User: The target is the ferrous iron transporter FeoA-like domain-containing protein from Alcaligenaceae.

Target sequence: MIQPLLRLCDLALQERAFIDHIAPARADDPIADRLRELGFVKGEPLRLTASGPLGGSPLLVAIGTTRFALRRDEAARVMVTREVAHD

Starting binder: SNMTLEELYERFKRKIKKELESDLSEEQKQNLVSMFIAVYKWIEKGKEEATKEWIIALFKAGLPNIEFVAPGKDYTVEDVLKMIDE

The two are predicted to dock like this:
């Protein structure tokens, strides 16, 4: 089944996903560049471990052994596909 | 939850203070500053239950192991230490 692209900020708590790409909010986007430098790259698995009380901001995501805190607008740049469960 | 927000927040403040007074890097300390200010503002806005869940998640992750994509720059370590000591 084809999994739709979602923004990281739209994942549910504890959902696992794979990063598909970073969608810049503007043509020259230092936050998008920063995300790529931090390892938010295609194929990287992640999990949403917490979301904050103000409209889901900030989000806490697990990537490998590192935990990242992102504001909602930063997370909106991260396009993901949900991990499909296996038997 | 068996712990109130006040109890969690007091523990959170003690942990932040301990880490800010340690030999962590300036970048790591600025991440902790950003973390404290976020929680402080959420409590001010009355978001009790979600704030409790966030604090619990921060403790599970280990506060020094968290990296902000864009840490705030409006508050210093000294500012936060004064706020904690109030």
């Amino acid at each position: 089944m084809i999994q739709p692209l979602l923004r990281l900020c739209d994942l549910a708590l504890q959902e696992r996903a794979f990063i598909d790409h970073i969608a810049p909010a503007r043509a020259d986007d230092p936050i998008a560049d920063r995300l790529r430098e931090l390892g938010f790259v295609k194929g990287e698995p992640l999990r949403l471990t917490a979301s904050g009380p103000l409209g889901g901001s900030p989000l806490l995501v697990a990537i490998g052994t590192t935990r990242f805190a992102l504001r909602r607008d930063e997370a909106a740049r991260v396009m993901v596909t949900r991990e499909v469960a296996h038997d | 939850s068996n712990m109130t927000l006040e109890e969690l927040y007091e523990r959170f403040k003690r942990k932040i203070k301990k880490e800010l007074e340690s030999d962590l890097s300036e970048e790591q300390k600025q991440n902790l500053v950003s973390m404290f200010i976020a929680v402080y503002k959420w409590i001010e806005k009355g978001k009790e239950e979600a704030t409790k869940e966030w604090i619990i998640a921060l403790f599970k992750a280990g506060l020094p192991n968290i990296e902000f994509v864009a840490p705030g720059k409006d508050y210093t370590v000294e500012d936060v230490l004064k706020m904690i000591d109030e």

All structures and outcomes discussed here are computed predictions rather than measurements.

What happens with A50→M/L58→Y/F68→M/A70→I in the binder?

Reply: Binder A50 rests on target P53, L58 grazes target L60, F68 lies against target A69, and the A70 backbone hydrogen-bonds to target R71. The variant is predicted to bind far worse, so the start remains the working design. No reliable pose emerges, and no single swap can be blamed.

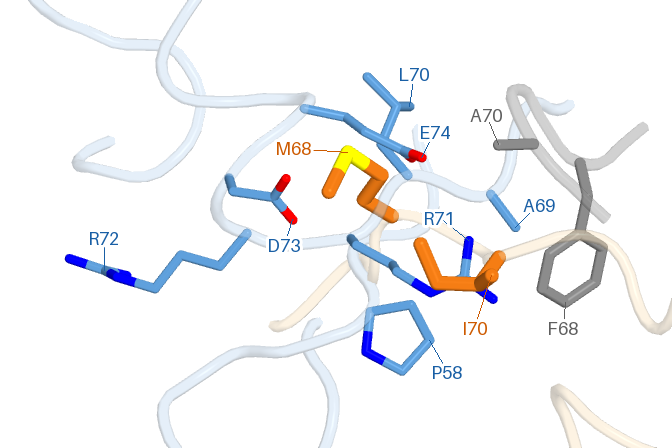
F68→M/A70→I overlaid on the earlier pose, with old side chains gray, new ones orange, and target P58, A69, L70, R71, R72, D73 and E74 blue. Each close-up shows one of several predicted models, with close polar atoms joined by dashes; a bond that most other predictions lack is treated as absent in the text.

User: What about W54→M?

Reply: W54, in binder helix 3, covers target A50, S51, G52, P58, L59 and L60. Predicted binding is about the same, and the swap is not kept. Methionine loses target G52 and L59, but new contacts elsewhere, including binder A38 against target P58, may compensate.

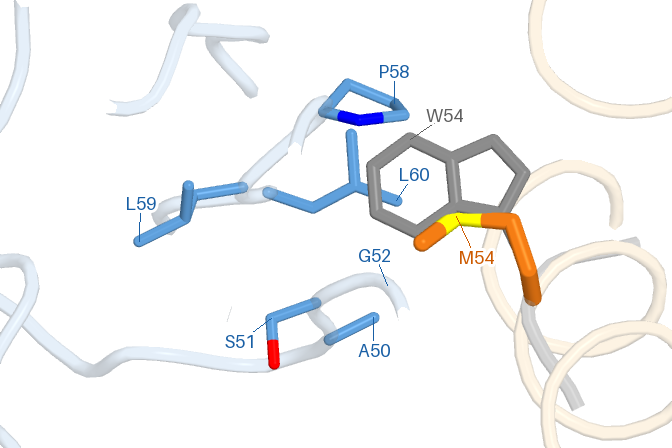
W54→M beside target A50, S51, G52, P58, L59 and L60.

User: And N65→V?

Reply: N65, in a binder loop, only brushes target R67. The modelled interface deteriorates. Valine makes equally little contact, while binder W54 loses target L59, so the effect may be indirect.

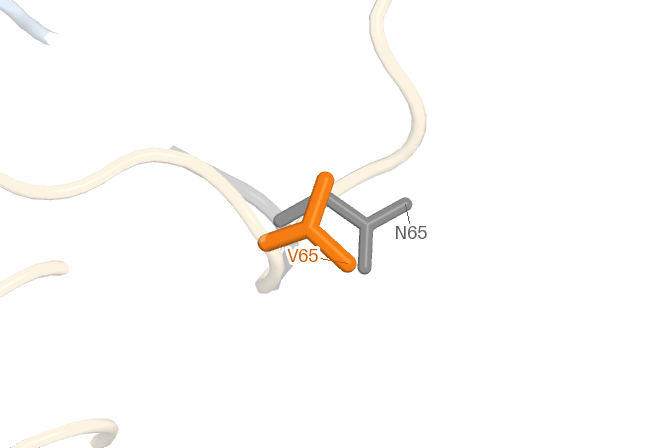
N65→V, with no target residue close enough to draw.

User: How does W42→H/A57→L/I66→Y/A70→Y fare?

Reply: W42, in binder helix 2, sits against target P53, L54 and P58. Binder A57 skims target A50 and L60, I66 skims target L60, R67 and A69, and A70 has its backbone bond to target R71. This is a much poorer predicted binder. It cannot be placed with confidence, leaving the cause unresolved.

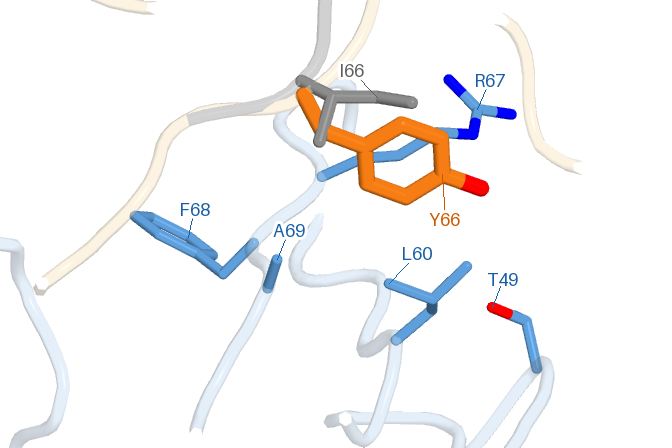
I66→Y near target T49, L60, R67, F68 and A69.

User: What of W42→Y/N65→Y/I66→W/E67→L?

Reply: Alongside binder W42, N65 and I66, with the contacts just described, this changes loop residue E67, which leans on target F68 and pairs backbone to backbone with target R67 and A69. The swaps are predicted to weaken binding greatly. Bulky rings might disturb that pairing, but there is no dependable pose to check.

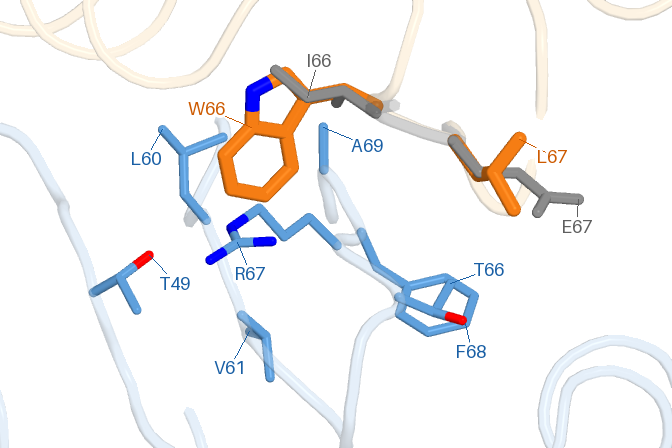
I66→W/E67→L among target T49, L60, V61, T66, R67, F68 and A69.

User: What does W54→V do?

Reply: It replaces the tryptophan spanning target A50 to G52 and P58 to L60. The variant is predicted to bind worse. Valine only just reaches target S51 and G52, and binder A61 loses target R67. Valine is probably too short for a surface that methionine can still partly cover.

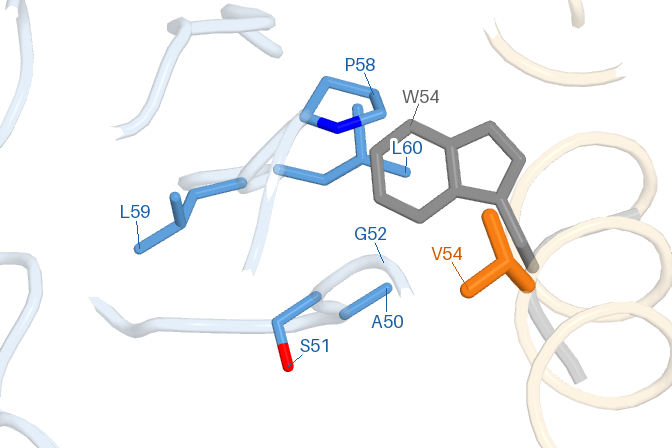
W54→V with target A50, S51, G52, P58, L59 and L60.

User: And W42→V?

Reply: The binder's tryptophan lies on target loop residues P53, L54 and P58. The modelled interface improves, and this becomes the working design. Valine keeps target P53 and L54, and binder T51 and W54 now meet P53 too, although binder K47 loses it and V69 loses target E74. A smaller side chain may let helix 3 settle against this loop.

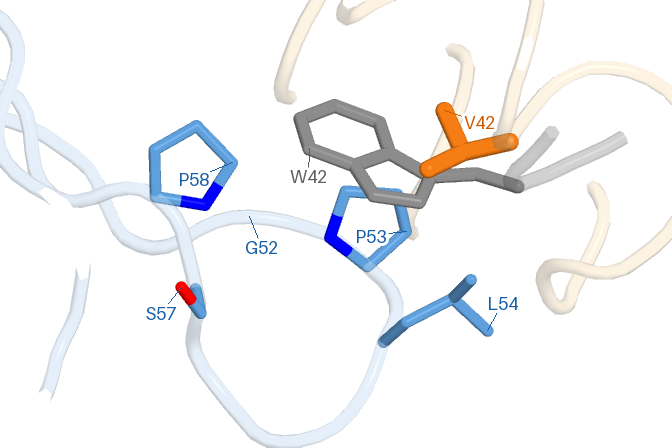
W42→V beside target G52, P53, L54, S57 and P58.

User: What happens with G72→P?

Reply: Binder loop residue G72 has no lasting contact with the target. The swap is predicted to strengthen binding and joins W42→V in the working design. Proline has no lasting contact either, but the binder's F68 backbone gains a hydrogen bond to target R34 and V69 regains target E74, while W54 loses target S51. Proline restricts the backbone, which may steady the binding loop.

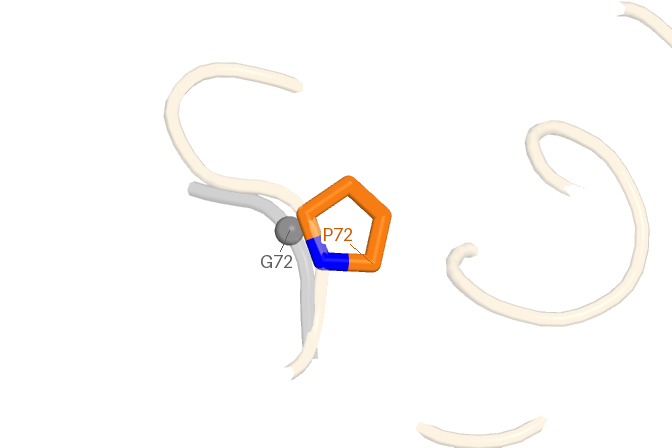
G72→P, with no target residue within drawing distance.

User: How about A70→E?

Reply: Binder A70 now only brushes target I31, R71 and E74. The result is a poorer predicted binder. Glutamate forms a salt bridge with target R71 but sits near the negative target E74, and binder F68 loses its bond to target R34. Those costs plausibly outweigh the bridge here.

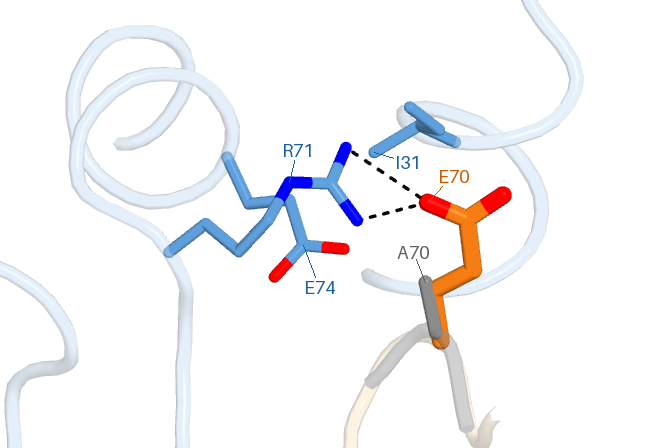
A70→E near target I31, R71 and E74.

User: And F68→L?

Reply: Binder F68 touches target A69 and bonds through its backbone to target R34. Predicted binding is essentially unchanged, so phenylalanine stays. Leucine preserves these interactions, suggesting that they need no aromatic ring.

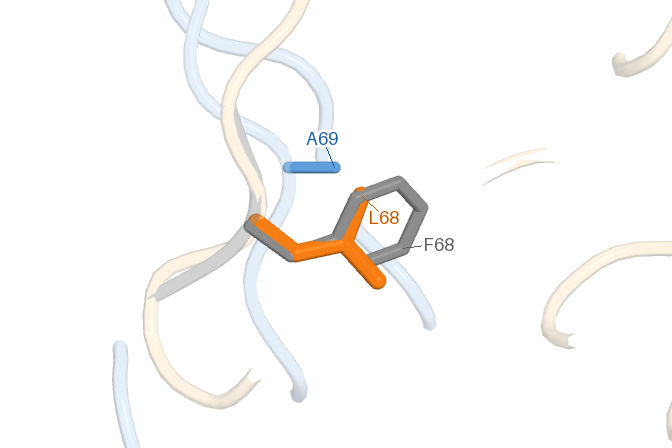
F68→L next to target A69.

User: What does T51→V do?

Reply: T51, in binder helix 3, rests against target P53. The modelled interface deteriorates sharply. Valine hardly reaches that proline, and binder F68 loses its bond to target R34, though other contacts appear. Since the side chains are similar in size, threonine's hydroxyl may matter, but the contacts do not explain so large a drop.

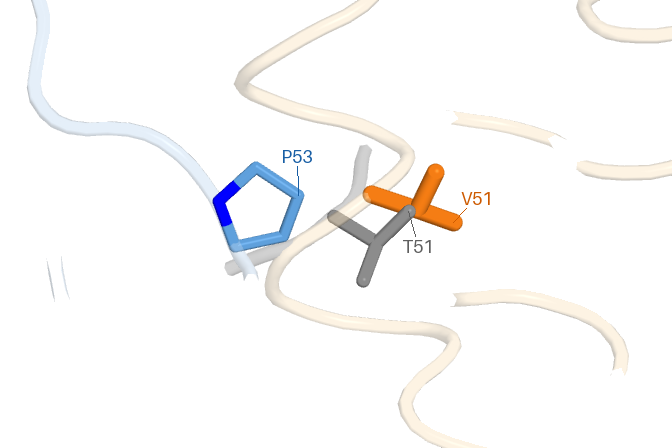
T51→V next to target P53.

User: What about W54→M in the current working design?

Reply: Here binder W54 covers target G52, P53 and P58. The variant is predicted to bind far worse. Methionine meets target S57 and P58, while binder V42, T51 and I66 lose target L54, P53 and L60, respectively. The same swap is neutral in the starting binder, so the interface may depend more on this ring once binder W42 is gone.

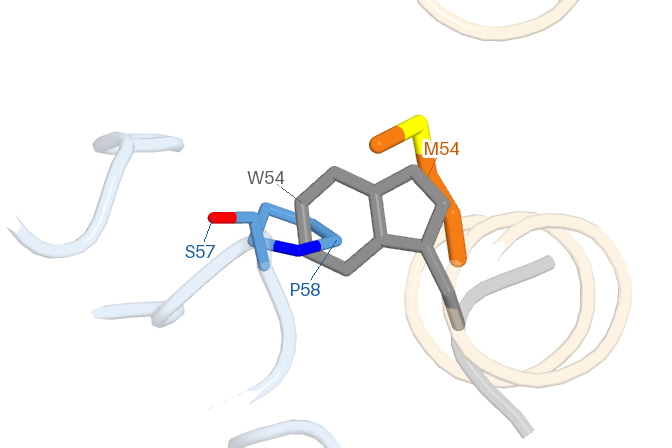
W54→M with target S57 and P58, the old binder overlaid on the new pose.

User: How does V42→K/L58→I/A61→S/F68→Y fare?

Reply: Binder V42 contacts target P53 and L54, L58 meets target L60, A61 meets target R67, and F68 engages target A69 and R34. Together the swaps are predicted to weaken binding severely. No trustworthy pose results. A charge beside the nonpolar target P53 and L54 could be costly, but its effect cannot be separated from the rest.

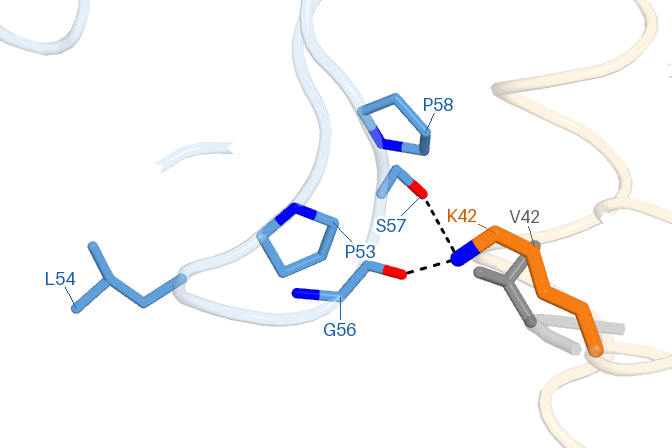
V42→K near target P53, L54, G56, S57 and P58.

User: And E67→G?

Reply: Binder E67 lies on target F68 and pairs with the backbone of target R67 and A69. Glycine makes a poorer predicted binder. That pairing survives, but the side-chain contact goes, as do backbone bonds from binder V69 to target A69 and binder F68 to target R34. Glycine's flexibility probably loosens the segment.

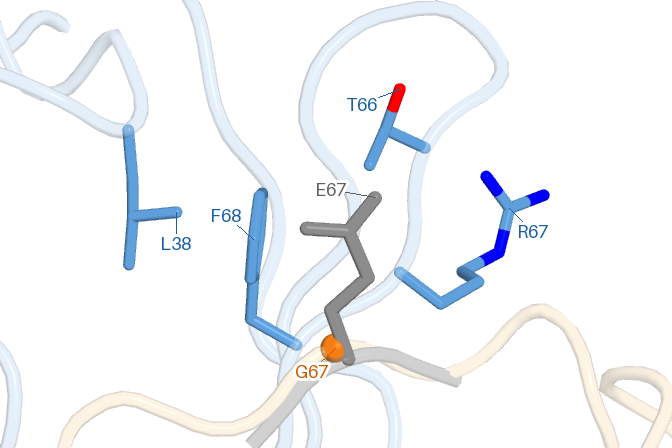
E67→G with target L38, T66, R67 and F68.

User: What about E67→F?

Reply: This replaces the same glutamate along target R67, F68 and A69. The variant is predicted to bind worse. Phenylalanine retains those contacts and adds target T66, so the contacts offer no clear explanation.

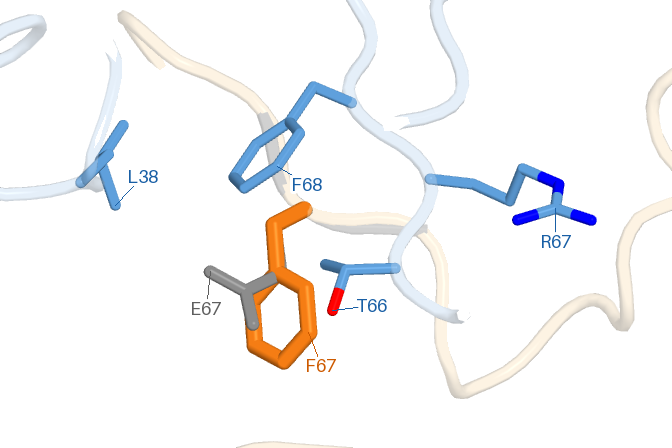
E67→F with target L38, T66, R67 and F68.

User: What happens with A57→I?

Reply: A57, in binder helix 3, lightly touches target A50 and L60. The modelled interface deteriorates. Isoleucine makes fuller contact with target A50, but its branched side chain may fit the space or the helix less well than alanine.

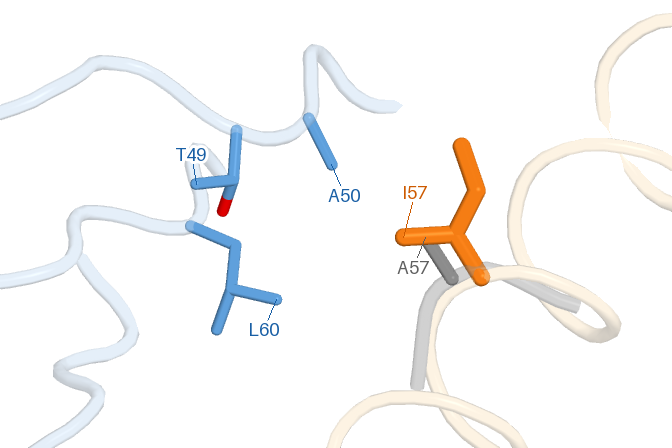
A57→I beside target T49, A50 and L60.

User: How does A38→V/V42→G/E67→I/A70→E fare?

Reply: In binder helix 2, A38 has no persistent contact and V42 touches target P53 and L54. Binder E67 runs along target R67 to A69, and A70 grazes target I31, R71 and E74. This variant is a far better predicted binder and becomes the working design.

Binder V38 now covers target P53, L54 and P58, while G42 hardly touches that loop. Binder I67 keeps the backbone pairing and the contact with target F68, and E70 bridges to target R71, still close to target E74. Binder E27 gains a salt bridge with target R34 and K41 reaches target L54, though T51 loses target P53 and V69 loses target L38.

Shifting bulk from position 42 to 38 may seat the helix better, and isoleucine suits an extended backbone, but no swap can take the credit alone. A70→E is unfavorable by itself, so it either depends on its companions or is outweighed by them.

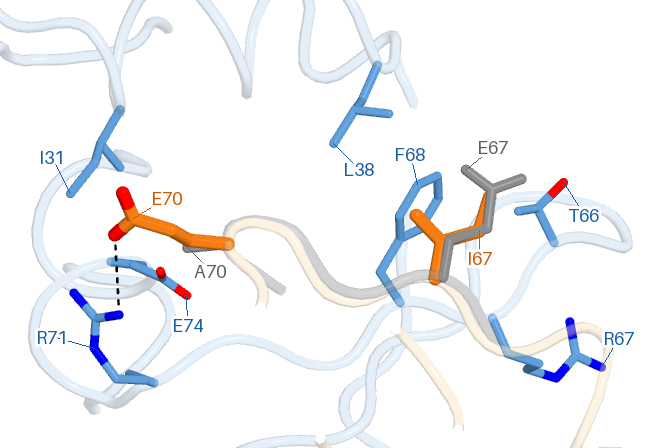
E67→I/A70→E among target I31, L38, T66, R67, F68, R71 and E74.

User: And I66→F?

Reply: Binder loop residue I66 nestles against target L60 and R67. The swap is predicted to weaken binding greatly and is not kept. Phenylalanine retains target R67 but loses L60, and the salt bridges from binder E27 and E70 disappear. The ring probably fits poorly and shifts the binder.

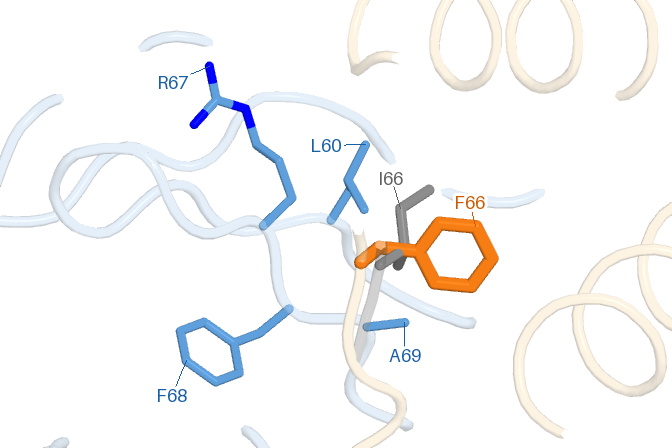
I66→F beside target L60, R67, F68 and A69.

User: Which design ranks highest overall?

Reply: The one carrying A38→V/W42→G/E67→I/A70→E/G72→P. It is predicted to bind far better than the start, with a confidently modelled interface.

Its sequence: SNMTLEELYERFKRKIKKELESDLSEEQKQNLVSMFIVVYKGIEKGKEEATKEWIIALFKAGLPNIIFVEPPKDYTVEDVLKMIDE

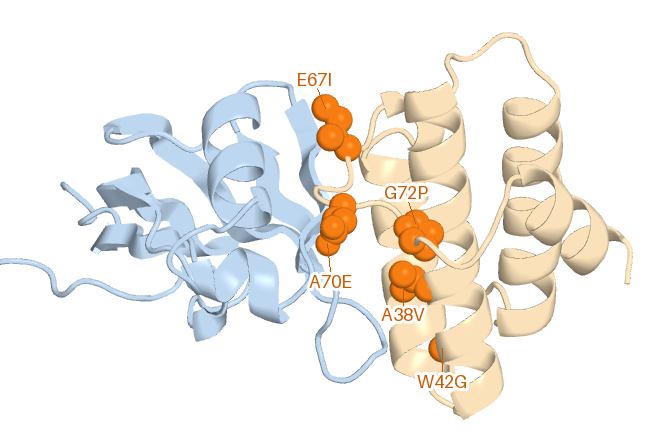
The whole final complex, with the target pale blue, the binder pale orange and side chains that differ from the start as orange spheres.

User: What does this target want from a binder?

Reply: The predictions favor an extended binder segment whose positions 67 and 69 pair with the backbone of target R67 and A69. Its best version has branched nonpolar side chains: I66 against target L60 and R67, I67 against target F68, and V69 against target L35 and L70. Binder position 68 accepts phenylalanine or leucine, and proline is preferred to glycine at 72. Binder E27 and E70 complement target R34 and R71, although E70 alone is no gain.

Around target P53, L54 and P58, the predictions favor a broad tryptophan at binder position 54, threonine at 51 and a small residue at 42, with valine at 38 in the best combination.

They argue against shrinking binder W54, an aromatic ring at 66, glycine or phenylalanine at 67, valine at 51 or 65, and isoleucine at 57. A swap tolerated in one design needs checking again once its neighbors change.